The target was competence protein ComK from Staphylococcus.

Target sequence: MYSLNNHTLLYFKTAESLTYALKVQYTTFSIYSTLSLQRFIQVLLKEHHKHLSTQIALSSELLHIGQYIPIFVSPQLIICPLYAKRSTEQIYINMVQVIGMHSFRRQTHIIFSNYHQITVNAPITFCAKKWKECMLLSQLLMHSI

Starting minibinder: MESWKELLEKADKKFDELFLAYLASNGEDGKPSIDEAAAFTKEAKKLFAELVEEYLKQQAEKQ

This is the structural model for those sequences.
Amino acid sequence: MYSLNNHTLLYFKTAESLTYALKVQYTTFSIYSTLSLQRFIQVLLKEHHKHLSTQIALSSELLHIGQYIPIFVSPQLIICPLYAKRSTEQIYINMVQVIGMHSFRRQTHIIFSNYHQITVNAPITFCAKKWKECMLLSQLLMHSI
Amino acid sequence: MESWKELLEKADKKFDELFLAYLASNGEDGKPSIDEAAAFTKEAKKLFAELVEEYLKQQAEKQ
């Protein structure tokens, strides 16, 4: 069986840059973008024929949550915010690509399928909760057309 | 007959139990192996797949 190298989105976050708004990390490379966070999410959803308000409402209803709402883009791309909307720093994690988490000094280390690792300023109980919410969405929506 | 919310809460509790066991099985450095992470992920997805199937069966029986 031939295995193809997959350029899969891992996460995107607020860039530490005067020029760029976002850092976007893929399995094989990263890019910097001038798109706002919201505009980048809208571009991802448009590529899959989906709309942001629809996906927010869907996840909120299925999971019974009102904040930090995961966004189902495709079975391979479920992005979840870990910080409050009002935070100056933002990060969205593609939870489908997460293979592990562990706690360190009130922060969480997140390990992706290619062993790339990041640290997020959120407790592991919260990160695990978001991970399970995305797993549930995956099971609920994997067969939807 | 249980509601979707009640089924979700039961699955949520079982997930927490699986996750705590997963954390406890990590090495002394707290890092999971790929095999351990894959096994945990598979069990968690199975848990939620079974939840969804049970709910759909209950909805079909109400007709």
């Amino acid at each position: 069986m031939y295995s193809l190298n997959n350029h899969t989105l891992l996460y995107f976050k607020t860039a530490e840059s005067l020029t760029y708004a976002l850092k976007v990390q893929y399995t094989t490379f990263s890019i910097y973008s001038t798109l706002s966070l919201q505009r980048f999410i809208q571009v991802l959803l448009k590529e899959h024929h989906k709309h942001l308000s629809t996906q927010i409402a869907l996840s909120s209803e299925l999971l019974h949550i009102g904040q930090y709402i995961p966004i189902f883009v495709s079975p391979q791309l479920i992005i979840c915010p870990l910080y409050a909307k009002r935070s100056t720093e933002q990060i969205y994690i593609n939870m489908v690509q997460v293979i592990g988490m562990h706690s360190f000094r009130r922060q969480t280390h997140i390990i992706f399928s290619n062993y790339h690792q990041i640290t997020v300023n959120a407790p592991i109980t919260f990160c695990a909760k978001k991970w399970k919410e995305c797993m549930l969405l995956s099971q609920l929506l994997m067969h939807s057309i | 007959m249980e509601s979707w919310k009640e089924l979700l809460e039961k699955a949520d509790k079982k997930f927490d139990e699986l996750f705590l066991a997963y954390l406890a099985s990590n090495g002394e450095d707290g890092k999971p192996s790929i095999d351990e992470a894959a096994a945990f992920t598979k069990e968690a997805k199975k848990l939620f797949a079974e939840l969804v199937e049970e709910y759909l069966k209950q909805q079909a029986e109400k007709q």

Every structure and binding outcome here was computed, and none was measured.

## Variant 1: F15I

We begin in the binder's first helix, where F15 rested against target K132. The F15I variant was dropped, predicted to bind far worse than the starting design. No reliable pose emerged, so perhaps the shorter, branched isoleucine could not replace the ring's broad surface.

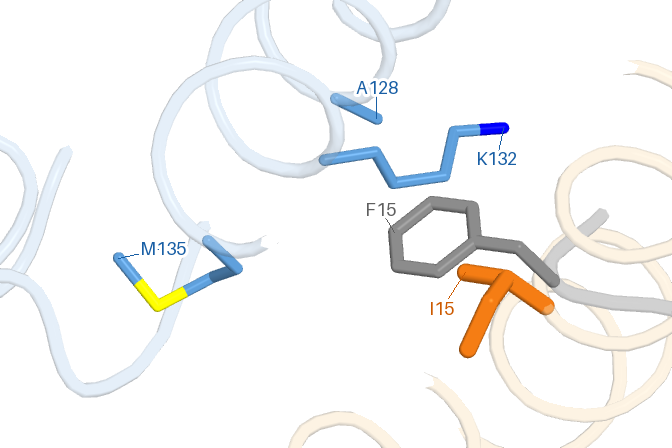
F15I, with the old side chain in gray, the new one in orange, and target A128, K132 and M135 in blue. These views use one predicted model apiece and draw its polar contacts as dashes; the discussion ignores those that don't recur across predictions.

## Variant 2: F15D

F15D swapped that same ring beside target K132 for a negative charge. Carrying it, the binder was probably weaker than the running best. Aspartate can pair with lysine, but no convincing complex formed, suggesting that charge was no substitute for nonpolar packing.

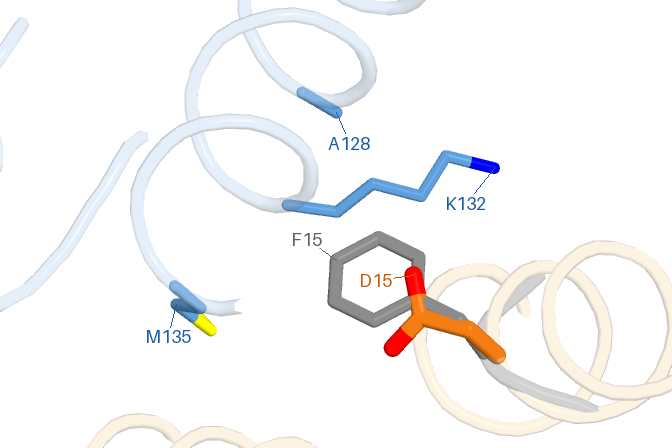
F15D beside target A128, K132 and M135.

## Variant 3: L8F

L8F enlarged a first-helix leucine that touched target L136. The resulting complex was likely no tighter or looser than the running best. The ring kept that contact, and binder A49 settled against target Q139, but the extra bulk apparently offered little. Leucine stayed.

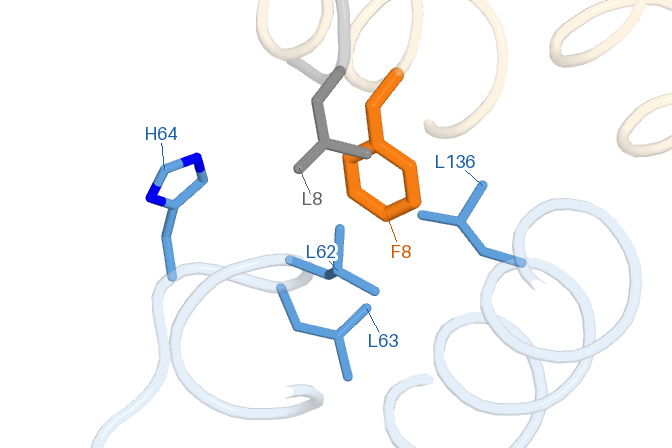
L8F among target L62, L63, H64 and L136.

## Variant 4: F15L

F15L put leucine where the binder's ring had met target K132. This edit seemed to hurt predicted binding badly. The binder had no dependable placement, which suggests, as isoleucine did, that being hydrophobic was not enough here.

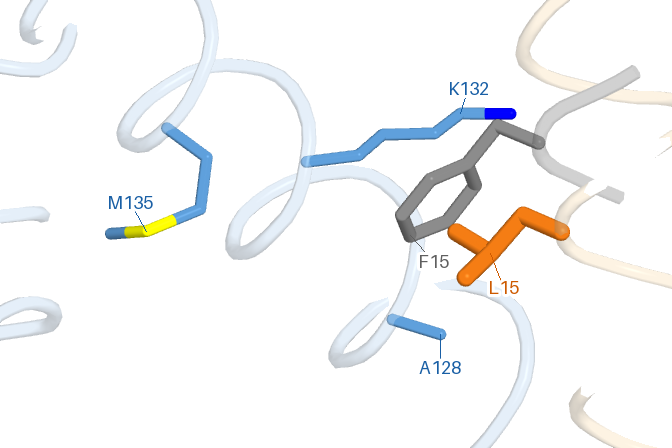
F15L with target A128, K132 and M135.

## Variant 5: Y22V

Farther along the first helix, binder Y22 grazed target G100 and M101. When Y22V was modeled, it appeared to impair binding. The pose became uncertain, so tyrosine's reach may have mattered more than its light contact implied.

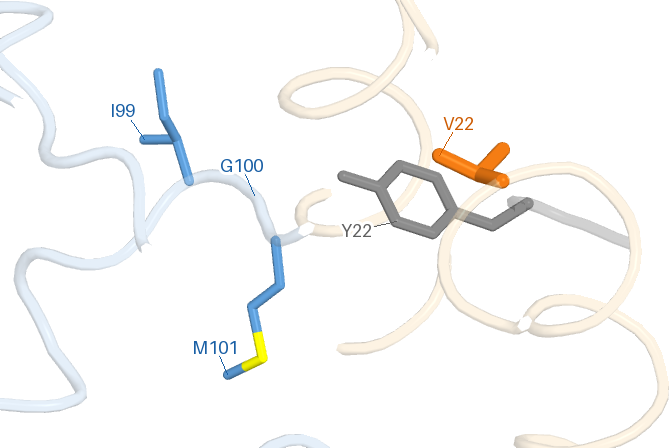
Y22V near target I99, G100 and M101.

## Variant 6: A37M

Now to the binder's second helix, where A37 just brushed target I99. The A37M change seemed to do nothing for predicted binding and was set aside. Methionine reached target G100 and I111, but gains elsewhere came with losses, including binder F40 against target W131, and these may have canceled out.

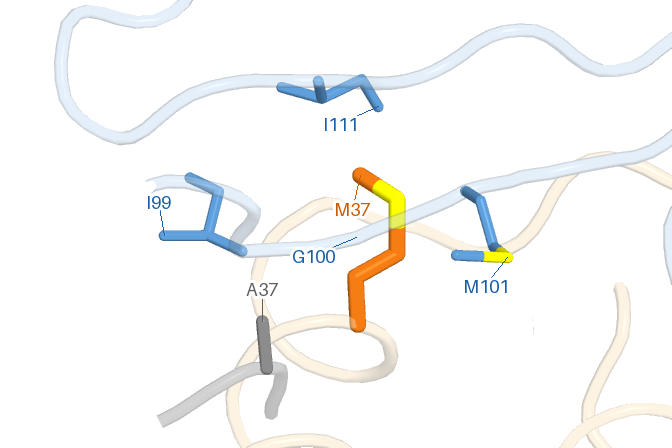
A37M with target I99, G100, M101 and I111.

## Variant 7: L51K

On the same helix, binder L51 lightly touched target L136. The L51K variant was expected to bind worse and was discarded. It gave no trustworthy pose, plausibly because a charge is costly beside a nonpolar leucine.

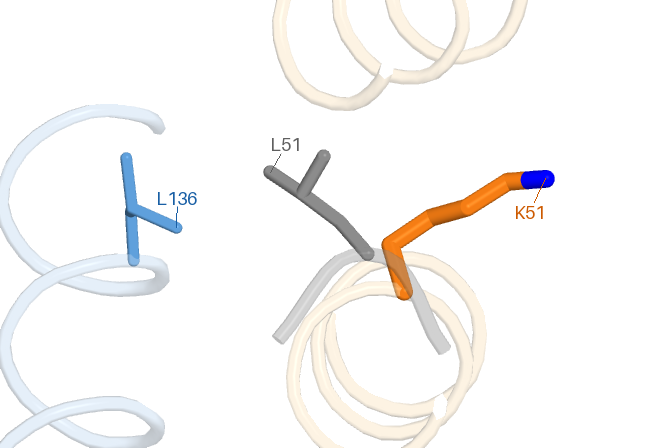
L51K next to target L136.

## Variant 8: F15H

F15H placed a different ring at the binder's contact with target K132. With histidine, the binder was probably weaker than the running best. Its placement was unresolved, and I would infer that this smaller, more polar ring packed less well than phenylalanine.

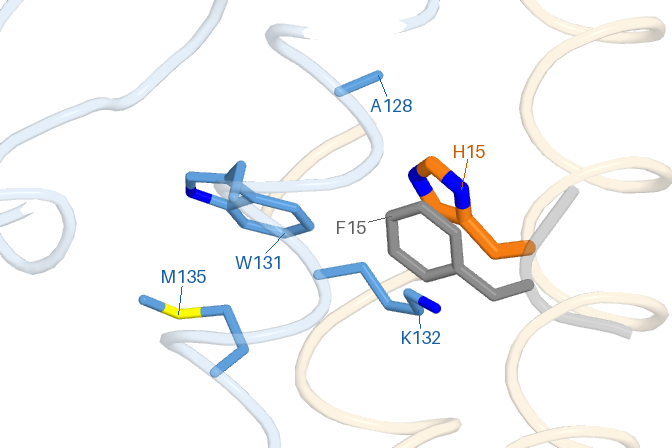
F15H beside target A128, W131, K132 and M135.

## Variant 9: K62A

K62A trimmed a lysine near the binder's C-terminus that had no lasting contact with the target. The complex was likely about as tight as the running best. Alanine made no consistent contact either, as expected outside the interface, and the edit was not retained.

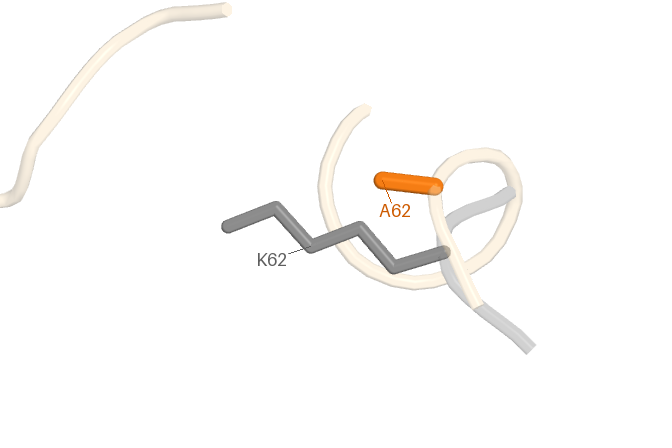
K62A, with the old binder laid onto the new pose and no target residue close enough to draw.

## Variant 10: A49Q

A49Q lengthened a second-helix residue that skimmed target Q139. It seemed not to matter for predicted binding, so alanine stayed. Glutamine lay more fully against Q139, but contact between two flexible polar side chains may be worth little.

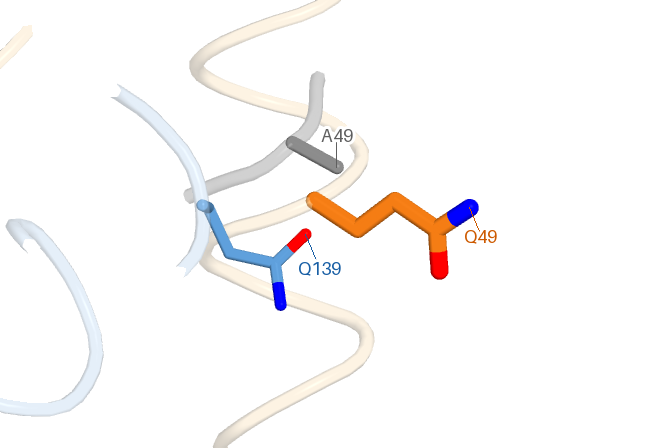
A49Q alongside target Q139.

## Variant 11: F19Y

In the first helix, binder F19 sat against target I124 and A128. The modeled edit, F19Y, added just a hydroxyl and appeared to weaken binding. No clear pose remained, possibly because that nonpolar patch offered the hydroxyl no hydrogen-bond partner.

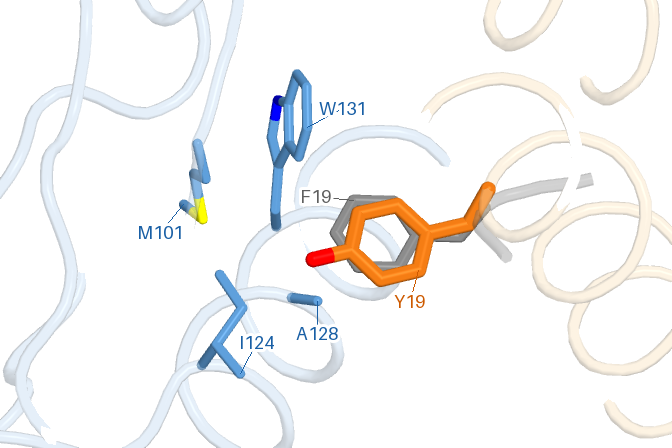
F19Y among target M101, I124, A128 and W131.

## Variant 12: A37L

Back at binder A37, with its faint contact to target I99, came A37L. The change seemed to hurt in the prediction, and no reliable arrangement emerged. Since the similarly sized methionine had been tolerated, leucine's branched shape may have been the difficulty.

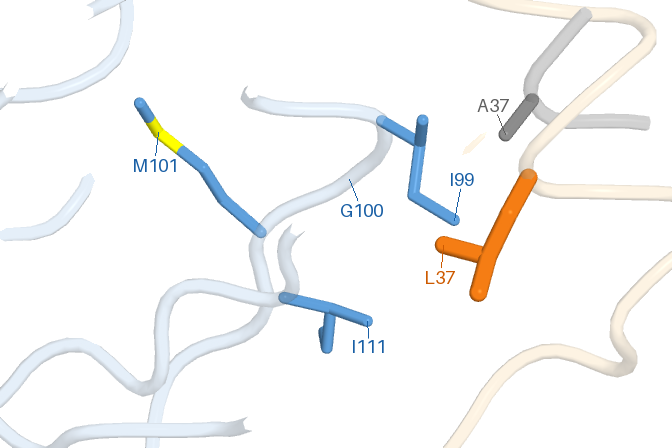
A37L near target I99, G100, M101 and I111.

## Variant 13: K45Q

In the second helix, binder K45 only just reached target Q139. The K45Q variant was a keeper, predicted to bind better, and replaced the starting design as the running best. Glutamine still only grazed Q139, while binder A49 gained contact with it. Removing a positive charge may have helped, but the contacts alone did not explain the gain.

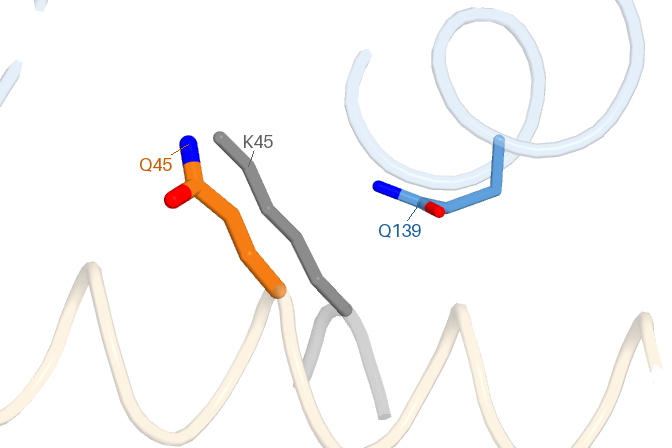
K45Q beside target Q139.

## Variant 14: A37F

With K45Q in place, A37F replaced the small alanine that brushed target I99 and G100. Carrying it, the binder was probably much stronger, and it became the running best.

The ring lay against target V98, I99, G100 and W131. Binder F15, L23 and I34 gained contacts with target W131, I124 and I99, respectively, while binder W4, F15 and P32 lost packing against target L62, M135 and H102. A flat ring apparently bridged the target's strand and helix in a way that methionine and leucine had not, although those were tried without K45Q.

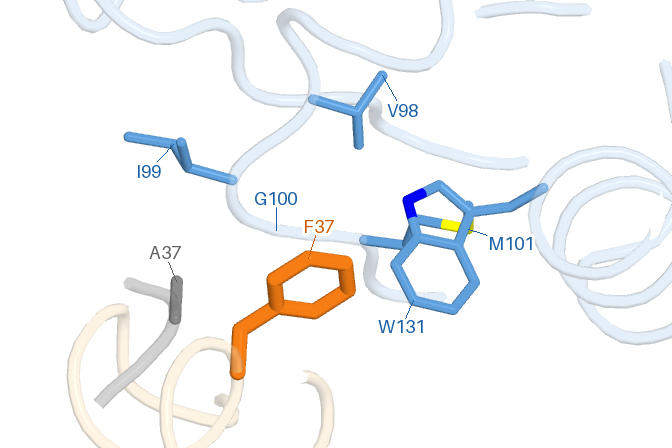
A37F with target V98, I99, G100, M101 and W131.

## Variant 15: F48M

F48M replaced a second-helix ring nestled against target W131, K132, M135 and L136. This complex was likely looser than the running best. Methionine kept those partners, but binder W4 lost target L140, and binder V52 and L56 lost target H143. Perhaps the flexible chain supported the interface less firmly.

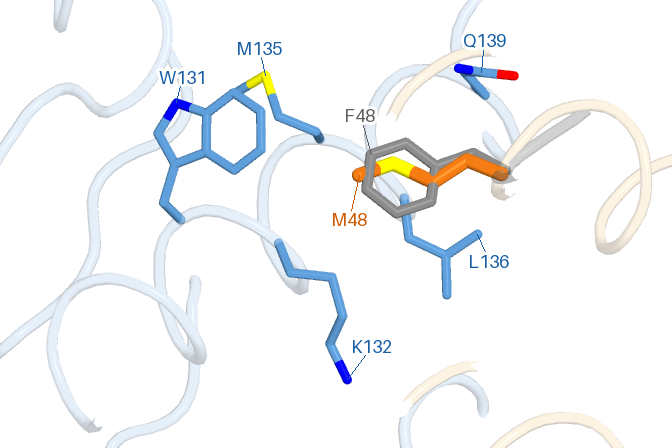
F48M among target W131, K132, M135, L136 and Q139.

## Variant 16: L56R

L56R introduced a charge late in the second helix, where leucine leaned on target H143. It seemed to make no difference to computed binding and was left behind. Arginine hydrogen-bonded to the backbone of target Q139, possibly offsetting the packing that binder positions 52 and 56 lost with H143.

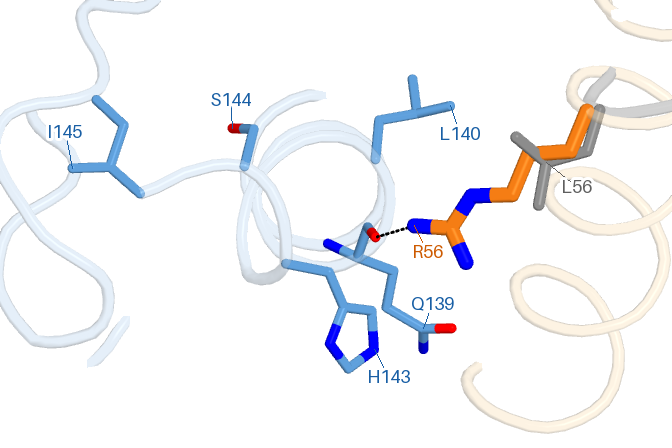
L56R near target Q139, L140, H143, S144 and I145.

## Variant 17: F48L

F48L revisited the binder ring that touched target W131, K132, M135 and L136. As modeled, it appeared to leave binding unaffected, and phenylalanine stayed. Leucine held only M135 and L136, and the distant losses seen with methionine recurred. New hydrogen bonds from the backbone of binder Q45 and A49 to target Q139 may have compensated.

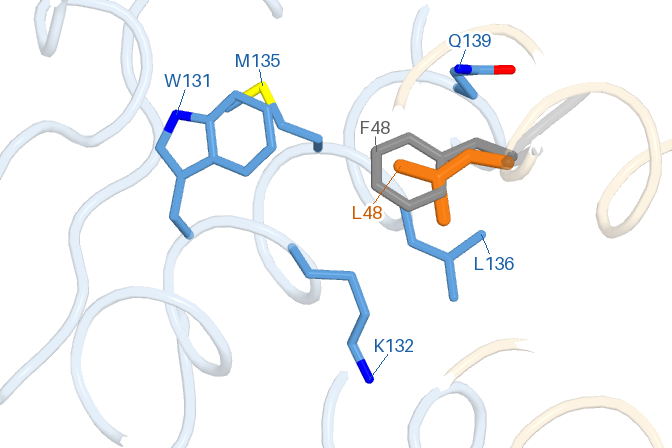
F48L with target W131, K132, M135, L136 and Q139.

## Variant 18: T41N

Binder T41, in the second helix, rested on target W131. The T41N change seemed to do nothing to predicted affinity and was not kept. Asparagine maintained that contact, and the same backbone hydrogen bonds to target Q139 appeared, so those bonds did not guarantee a gain.

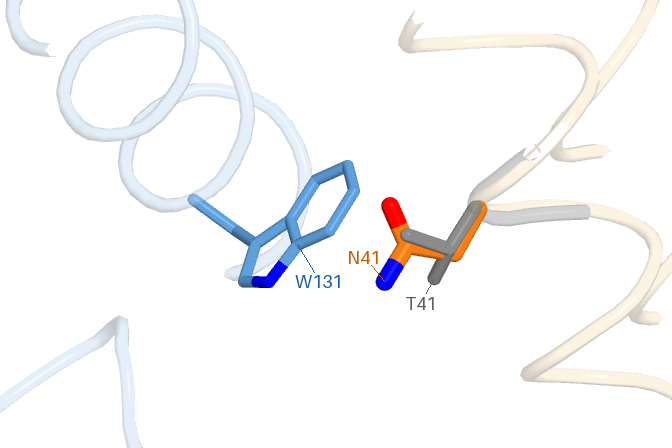
T41N against target W131.

## What the predictions favored

The best design carried A37F/K45Q and was predicted to bind far better than the start, with a confidently modeled interface.

Final sequence: MESWKELLEKADKKFDELFLAYLASNGEDGKPSIDEFAAFTKEAQKLFAELVEEYLKQQAEKQ

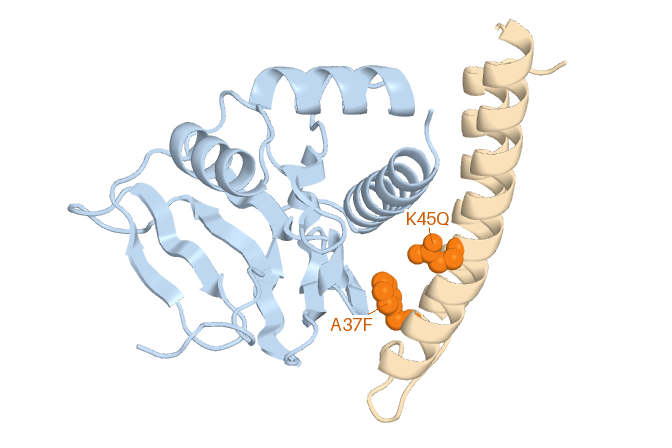
The whole final complex, with the target in pale blue, the binder in pale orange and the A37F/K45Q side chains as orange spheres.

So what did ComK want from a binder? The predictions favored aromatic packing around target W131, supplied by binder F15, F37, F40 and F48. Phenylalanine at 37 brought the largest gain and also reached target V98 through G100. Position 15 tolerated none of the replacements tried, whereas 48 accepted leucine but not methionine.

Around that core, the predictions preferred phenylalanine at binder position 19, against target I124 and A128, and leucine at 51, against target L136. They also favored tyrosine at 22 and glutamine at 45, which in the final model hydrogen-bonded to the target's M101 backbone and to its Q139, respectively. Binder W4 lay against target L140, and binder D12 formed a salt bridge with target K132, though neither was varied.

Binder positions 8, 41, 49, 56 and 62 each tolerated the one edit tried, without benefit. What the predictions argued against was replacing F15, adding a hydroxyl at 19, shrinking 22 to valine, or placing leucine at 37, methionine at 48 or lysine at 51.